# Substitutions in a minibinder against a high-potential iron-sulfur protein

The target, a high-potential iron-sulfur protein from Pseudomonadota: MNNINRRNFFKISAGAVIGMTVGGVSLRAFAAEPVKLDDPLAAAMKYTHKSEKADQKCANCNLIQGEDGQEWRPCAIFPGKLVAAEGWCSAWVKKV

The starting design, a 63-residue minibinder: SSPKEEIVRIPSRKIEEIIREVREEIRKISGSGEEAEKKRREGEEVIRLLKEIKPRVKRAILN

Folding the sequences together gives this model.
Amino acid sequence: MNNINRRNFFKISAGAVIGMTVGGVSLRAFAAEPVKLDDPLAAAMKYTHKSEKADQKCANCNLIQGEDGQEWRPCAIFPGKLVAAEGWCSAWVKKV
Amino acid sequence: SSPKEEIVRIPSRKIEEIIREVREEIRKISGSGEEAEKKRREGEEVIRLLKEIKPRVKRAILN
């Protein structure tokens, strides 16, 4: 039973869960974090961690940054955040 | 350099389209009260964020 979730404890901590770094995520927790699905920008861009389109993913989007093959990579749309390589957003554009 | 301009232009157009959609959603909020005001504020915040993305994408692509 999670007491915090039960009451929206304090409300003030709309980020009561987010404020906490969940477990020691290795090097990634050190610099950037995955973008959250409830992030207003992510929601507006219809971002998802898993694309419903086989041929359109962050991994083959021209806005993707960082190293190929990584599961979480920087994206020009979400500065300071990581997107899932298998993800997608409405700004997707084919890599050229 | 022209391929880079294309790569900036495509998502910029999509972002502008989303801004228009959010504006339409805000315009449709005709109720009064806390819930209507809250939705309007959220929509305005989203628009502000979307406007910040375009220059960031341009800088990230072009230098």

The site on the target combines a helical patch, including Leu41, Ala44 and Met45, with loops bearing Leu63, Ile77, Val93 and their neighbours. Two binder helices meet this largely nonpolar surface. The first presents Ile7, Ile10, Pro11, Lys14, Ile15 and Ile18, and the second presents Leu50, Ile53, Arg56 and Ile61.

All structures and outcomes here are computed predictions, plausible but unconfirmed by measurement. Each round alters the working design, meaning the best binder so far, and is judged against it.

## Round 1: p.Ser32Glu/p.Leu49Glu

Q: What happens when glutamate replaces both a loop serine and a second-helix leucine?

A: The pair is predicted to be severely damaging. Binder Ser32 has no lasting contact, while Leu49 grazes target Pro40 and Leu41. The variant cannot be placed reliably on the target. A charge beside that nonpolar patch may be costly, but the two effects are not separated.

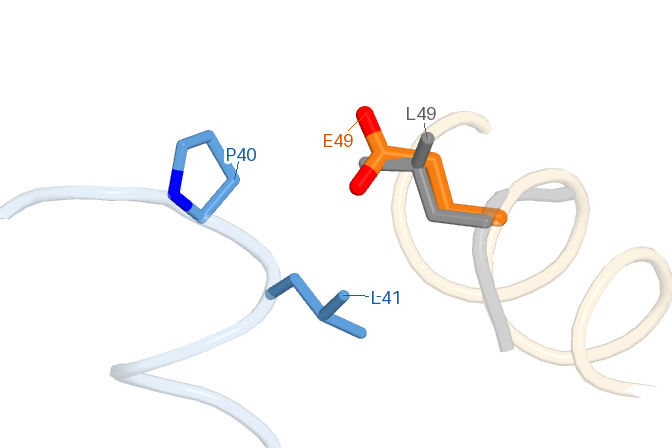
p.Leu49Glu overlaid on the earlier pose, with the old side chain gray, the new one orange, and target Pro40 and Leu41 blue. Each close-up shows one of several predicted models, with close polar atoms joined by dashes; the text goes by what most predictions agree on, which may be fewer bonds.

## Round 2: p.Ala60Arg

Q: How does arginine fare in place of an alanine late in the second helix?

A: It is predicted to be highly damaging. Binder Ala60 just reaches target Gln65 and Ala76, and with arginine no dependable binding arrangement emerges. A long, charged side chain may fit poorly here.

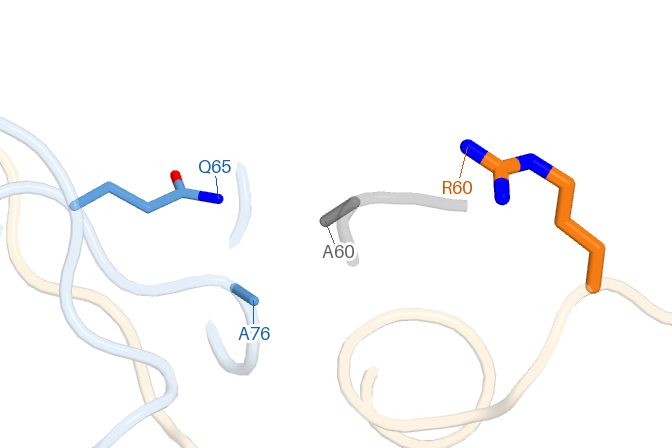
p.Ala60Arg overlaid on the earlier pose, near target Gln65 and Ala76.

## Round 3: p.Pro11Gly/p.Ile15Ser

Q: What if two first-helix residues become smaller?

A: The predicted effect is damaging. Binder Pro11 rests on target Ala91 and binder Ile15 on target Met45, whereas the variant's position is uncertain. Both substitutions remove nonpolar surface, and glycine can loosen a helix, so either could contribute.

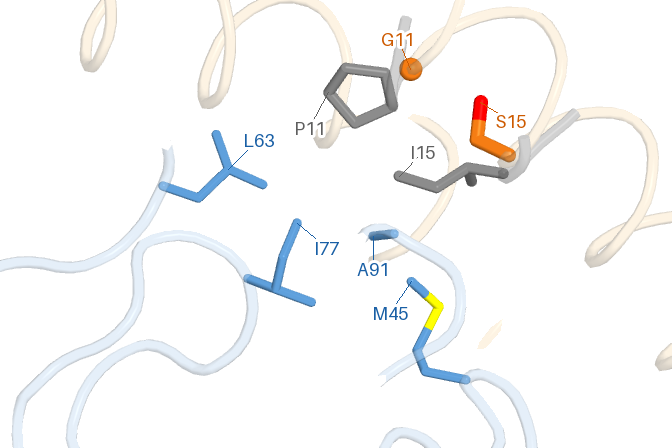
p.Pro11Gly/p.Ile15Ser with target Met45, Leu63, Ile77 and Ala91.

## Round 4: p.Val57Tyr

Q: What does an aromatic ring do at binder position 57?

A: Tyrosine is predicted to be very damaging. Valine lightly brushes target Leu63 and Ile77, and its replacement leaves no trustworthy pose. Light contact apparently need not mean room for a ring.

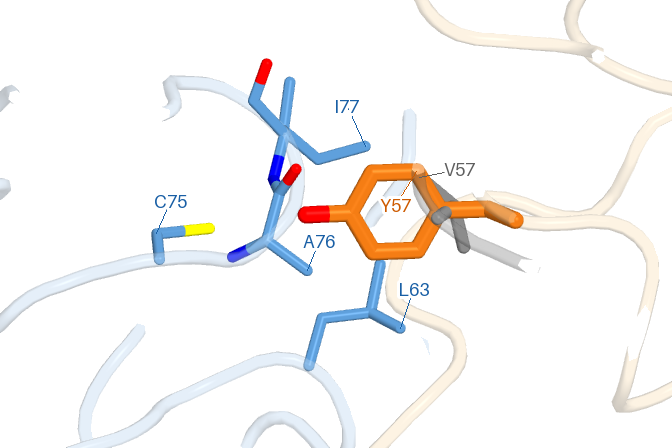
p.Val57Tyr overlaid on the earlier pose, beside target Leu63, Cys75, Ala76 and Ile77.

## Round 5: p.Leu49Ser/p.Glu52Pro

Q: How does the second helix respond to a serine and a proline?

A: Together they are predicted to be severely damaging. Binder Leu49 skims target Pro40 and Leu41, Glu52 has no regular partner, and the variant's placement is unresolved. Proline lacks the backbone hydrogen that a helix uses for bonding, so distortion is plausible, though losing leucine may also matter.

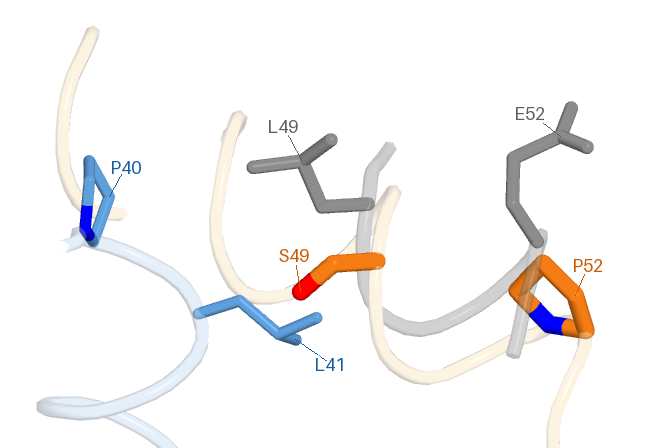
p.Leu49Ser/p.Glu52Pro overlaid on the earlier pose, with target Pro40 and Leu41.

## Round 6: p.Ile15Gln/p.Leu49Glu

Q: What follows when a nonpolar residue in each helix turns polar?

A: A strongly damaging effect is predicted. Binder Ile15 originally meets target Met45, and binder Leu49 borders target Pro40 and Leu41. The new contacts are too uncertain to read, but polar groups probably make poor partners for these greasy surfaces.

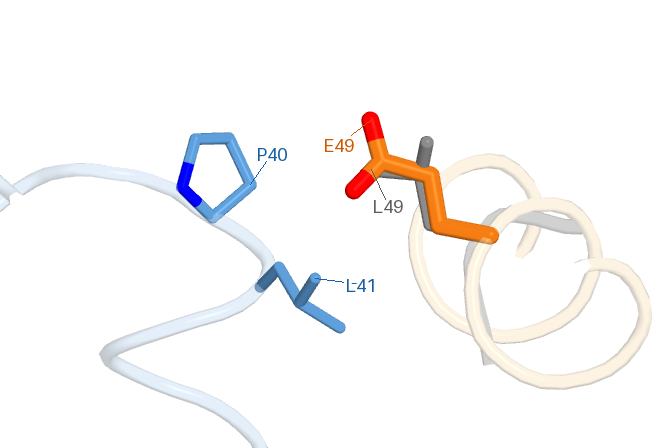
p.Leu49Glu overlaid on the earlier pose, next to target Pro40 and Leu41.

## Round 7: p.Val57Thr

Q: Threonine has nearly the shape of valine, so what does that exchange do?

A: It is predicted to be highly damaging. A hydroxyl replaces a methyl near target Leu63 and Ile77, and the binder no longer has a convincing pose. Since size hardly changes, polarity is a likely cause.

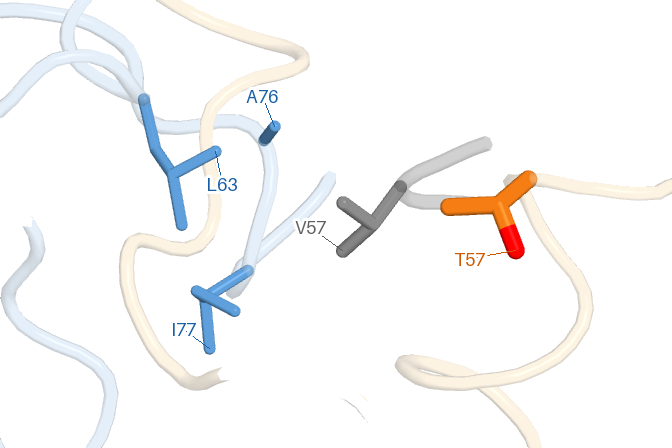
p.Val57Thr overlaid on the earlier pose, with target Leu63, Ala76 and Ile77.

## Round 8: p.Ile7Val/p.Leu49Val

Q: What if two side chains shorten but stay nonpolar?

A: This combination is predicted to be damaging. Binder Ile7 lies against target Asn62 and Val96, and binder Leu49 sits at the fringe of the helical patch. With both shortened, the placement is doubtful, so contacts cannot tell us which substitution matters.

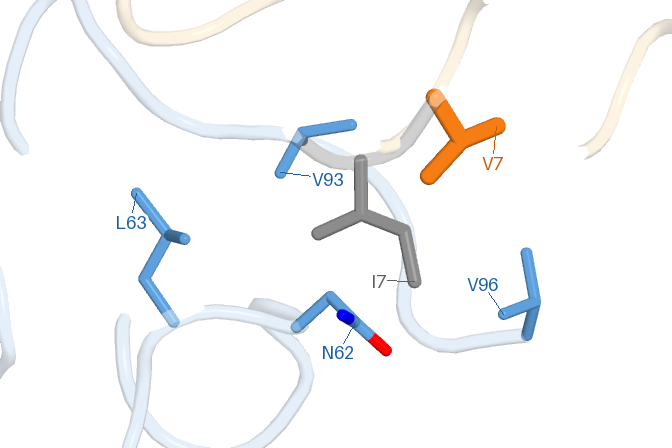
p.Ile7Val overlaid on the earlier pose, among target Asn62, Leu63, Val93 and Val96.

## Round 9: p.Ile7Thr

Q: How does a small polar residue do at binder position 7?

A: Threonine is predicted to be tolerated, with essentially no change. It keeps target Asn62 as a partner and trades Val96 for Val93. Elsewhere, binder Val46 gains target Pro40 while binder Leu50 leaves target Ala44. These exchanges may cancel out, and the starting sequence remains the working design.

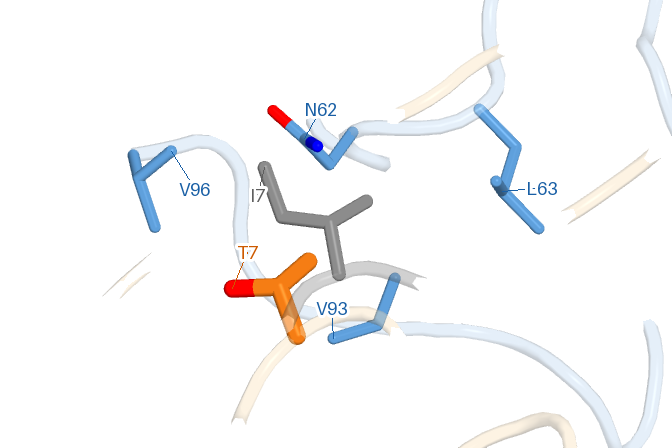
p.Ile7Thr with target Asn62, Leu63, Val93 and Val96.

## Round 10: p.Ile15Leu

Q: What comes of swapping binder Ile15 for its isomer?

A: The prediction is a severely damaging change. Isoleucine sits against target Met45, but the leucine variant finds no reliable pose. Both are hydrophobic and equal in size, which suggests that the position of the branch matters.

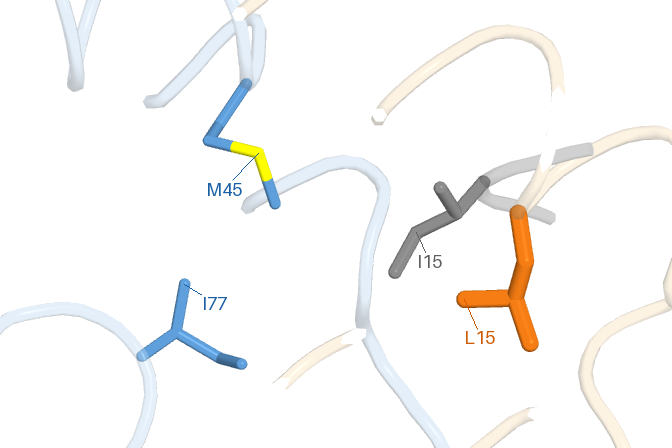
p.Ile15Leu beside target Met45 and Ile77.

## Round 11: p.Ile7Val/p.Ile18Thr

Q: What if two first-helix isoleucines become valine and threonine?

A: The pair is predicted to be strongly advantageous, and both enter the working design. Binder Val7 retains target Asn62 and Val96 and adds Val93, while binder Thr18 keeps target Ala44 and Met45. Binder Glu42 and Val46 now reach target Pro40, with Val46 also meeting target Leu41. Binder Leu50 leaves target Ala44, and binder Lys14 loses its hydrogen bond to the backbone of target Trp92.

Smaller side chains may let the helices settle differently. Neither substitution is tested alone, and Val7 also appears in the damaging pair of round 8, so the credit belongs to the combination.

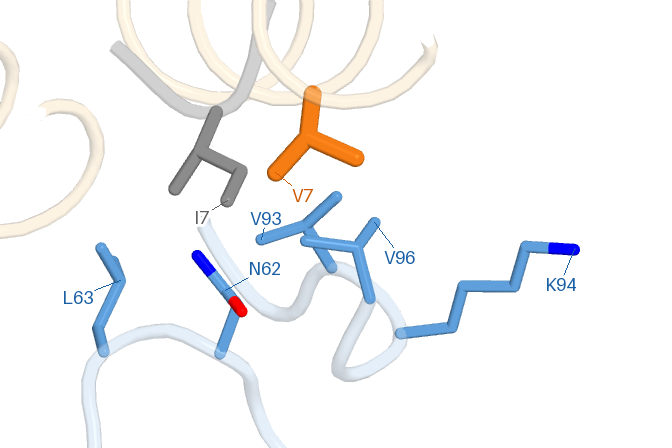
p.Ile7Val among target Asn62, Leu63, Val93, Lys94 and Val96.

## Round 12: p.Ser32Gly/p.Ala60Arg

Q: How does arginine at position 60 fare in this new setting, alongside a loop glycine?

A: The result is predicted to be very damaging. Binder position 32 still has no steady partner, and Arg60 lacks even alanine's faint contact with target Gln65 and Ala76. Binder Val7 loses target Asn62 and Val93, and binder Ile10 also loses Val93. Round 2 makes arginine the likelier cause.

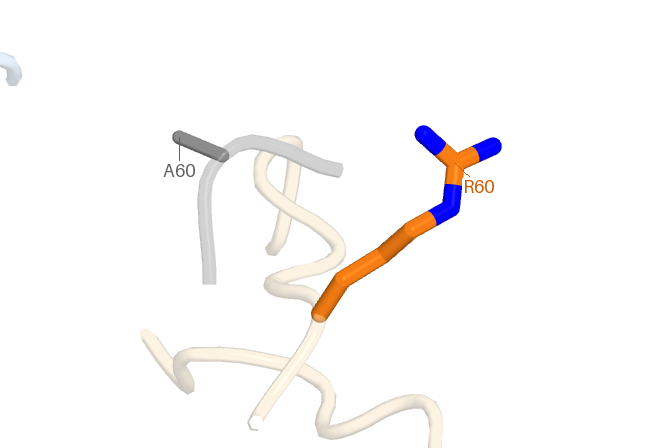
p.Ala60Arg with the old binder overlaid on the new pose and no target residue near enough to draw.

## Round 13: p.Pro11Ala

Q: What happens when alanine replaces the proline at binder position 11?

A: Alanine is predicted to be highly advantageous and joins the working design. Proline by now leans on target Val93, which alanine only grazes. However, binder Lys4 gains target Val96, and binder Lys14 recovers its hydrogen bond to target Trp92. Binder Leu50, Ile53 and Val57 give up target Met45, Pro79 and Ala76, respectively.

Alanine favors helices, so a more regular first helix may outweigh those losses. The glycine of round 3 offers no such support.

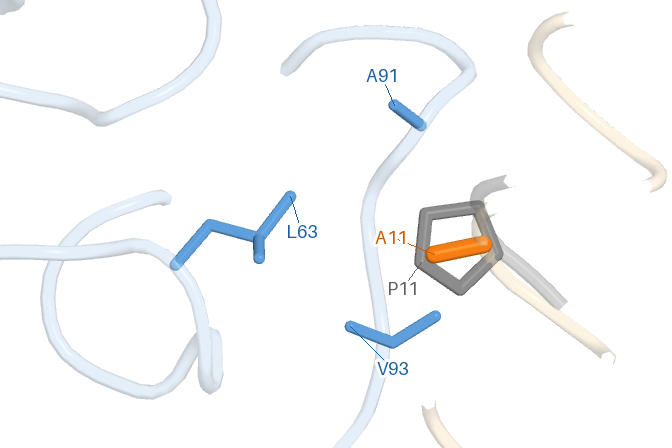
p.Pro11Ala with target Leu63, Ala91 and Val93.

## Round 14: p.Ile10Tyr

Q: What does tyrosine do one residue earlier?

A: It is predicted to be severely damaging. The ring contacts target Val93, as isoleucine does, but the bond from binder Lys14 to target Trp92 disappears. Extra bulk may shift the helix.

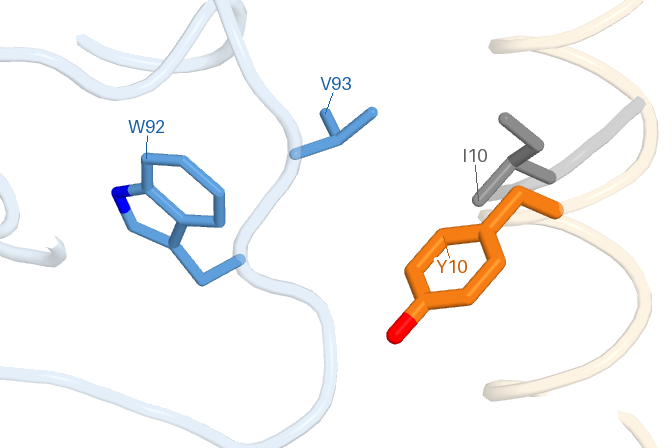
p.Ile10Tyr beside target Trp92 and Val93.

## Round 15: p.Glu42Ser/p.Ile61Phe

Q: What if one second-helix residue shrinks while another grows?

A: A highly damaging outcome is predicted. Binder Ser42 keeps only a trace of glutamate's contact with target Pro40. Binder Phe61 holds target Leu63 and adds Asn62, and binder Ala11 gains Leu63 too. Yet binder Lys4 loses target Val96 and binder Val57 loses target Leu63. Either substitution may unsettle the fit.

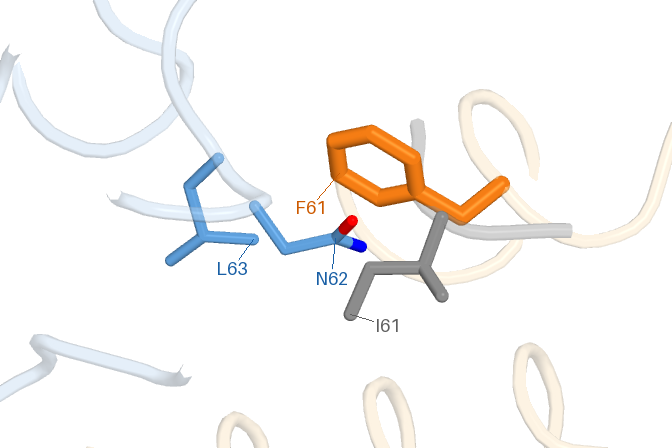
p.Ile61Phe with target Asn62 and Leu63.

## Round 16: p.Ile10His

Q: How does histidine compare with isoleucine at binder position 10?

A: Histidine is predicted to be damaging, though less so than tyrosine. Contact with target Val93 persists and binder Leu50 regains target Met45, but binder Lys14 again loses its backbone partner, target Trp92. Rings may suit this spot less well than a branched aliphatic chain.

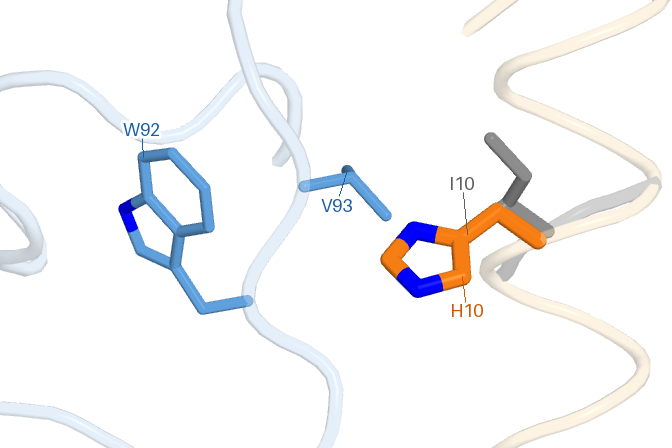
p.Ile10His beside target Trp92 and Val93.

## Round 17: p.Ile61Tyr

Q: What does a ring with a hydroxyl do at binder position 61?

A: The substitution is predicted to be strongly damaging. Isoleucine contacts target Leu63, whereas tyrosine lies against both Asn62 and Leu63 and hydrogen-bonds to their backbone. Meanwhile, binder Ile53 loses target Leu41. The local gains may come at the expense of how the whole helix sits.

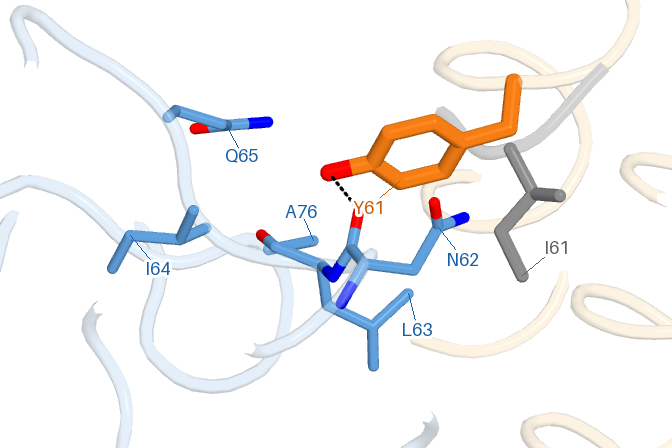
p.Ile61Tyr with target Asn62, Leu63, Ile64, Gln65 and Ala76.

## What this target wants from a binder

The best design overall carries p.Ile7Val/p.Pro11Ala/p.Ile18Thr: SSPKEEVVRIASRKIEETIREVREEIRKISGSGEEAEKKRREGEEVIRLLKEIKPRVKRAILN

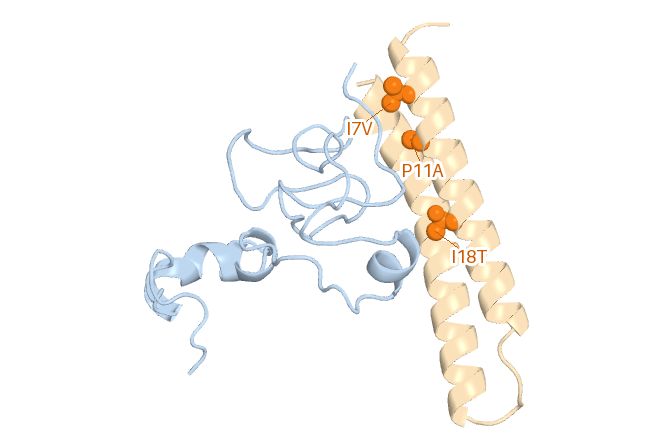
The final complex, with the target pale blue, the binder pale orange, and side chains that differ from the start as orange spheres.

This design is predicted to be far better than the start, and its interface is modelled with confidence.

In the binder's first helix, the predictions favor compact side chains: Val7 and Ile10 against target Val93, helix-friendly Ala11, and Thr18, introduced together with Val7, against target Ala44 and Met45. Binder Pro3 and Lys4 cover target Val96. Binder Lys14 hydrogen-bonds to the backbone of target Trp92, and binder Glu21 forms a salt bridge with target Lys46.

In the second helix, they favor an aliphatic face, with binder Val46, Leu50 and Ile53 around target Leu41, and binder Val57 and Ile61 on target Leu63. Binder Glu42 and Arg56 add contacts with target Pro40 and Pro79, respectively.

The predictions also favor keeping binder Ile15 and Leu49, although the latter is only ever changed in pairs. They disfavor rings at positions 10, 57 and 61, threonine at 57, arginine at 60, and probably proline inside either helix. An added contact appears worthwhile only if both helices stay well seated.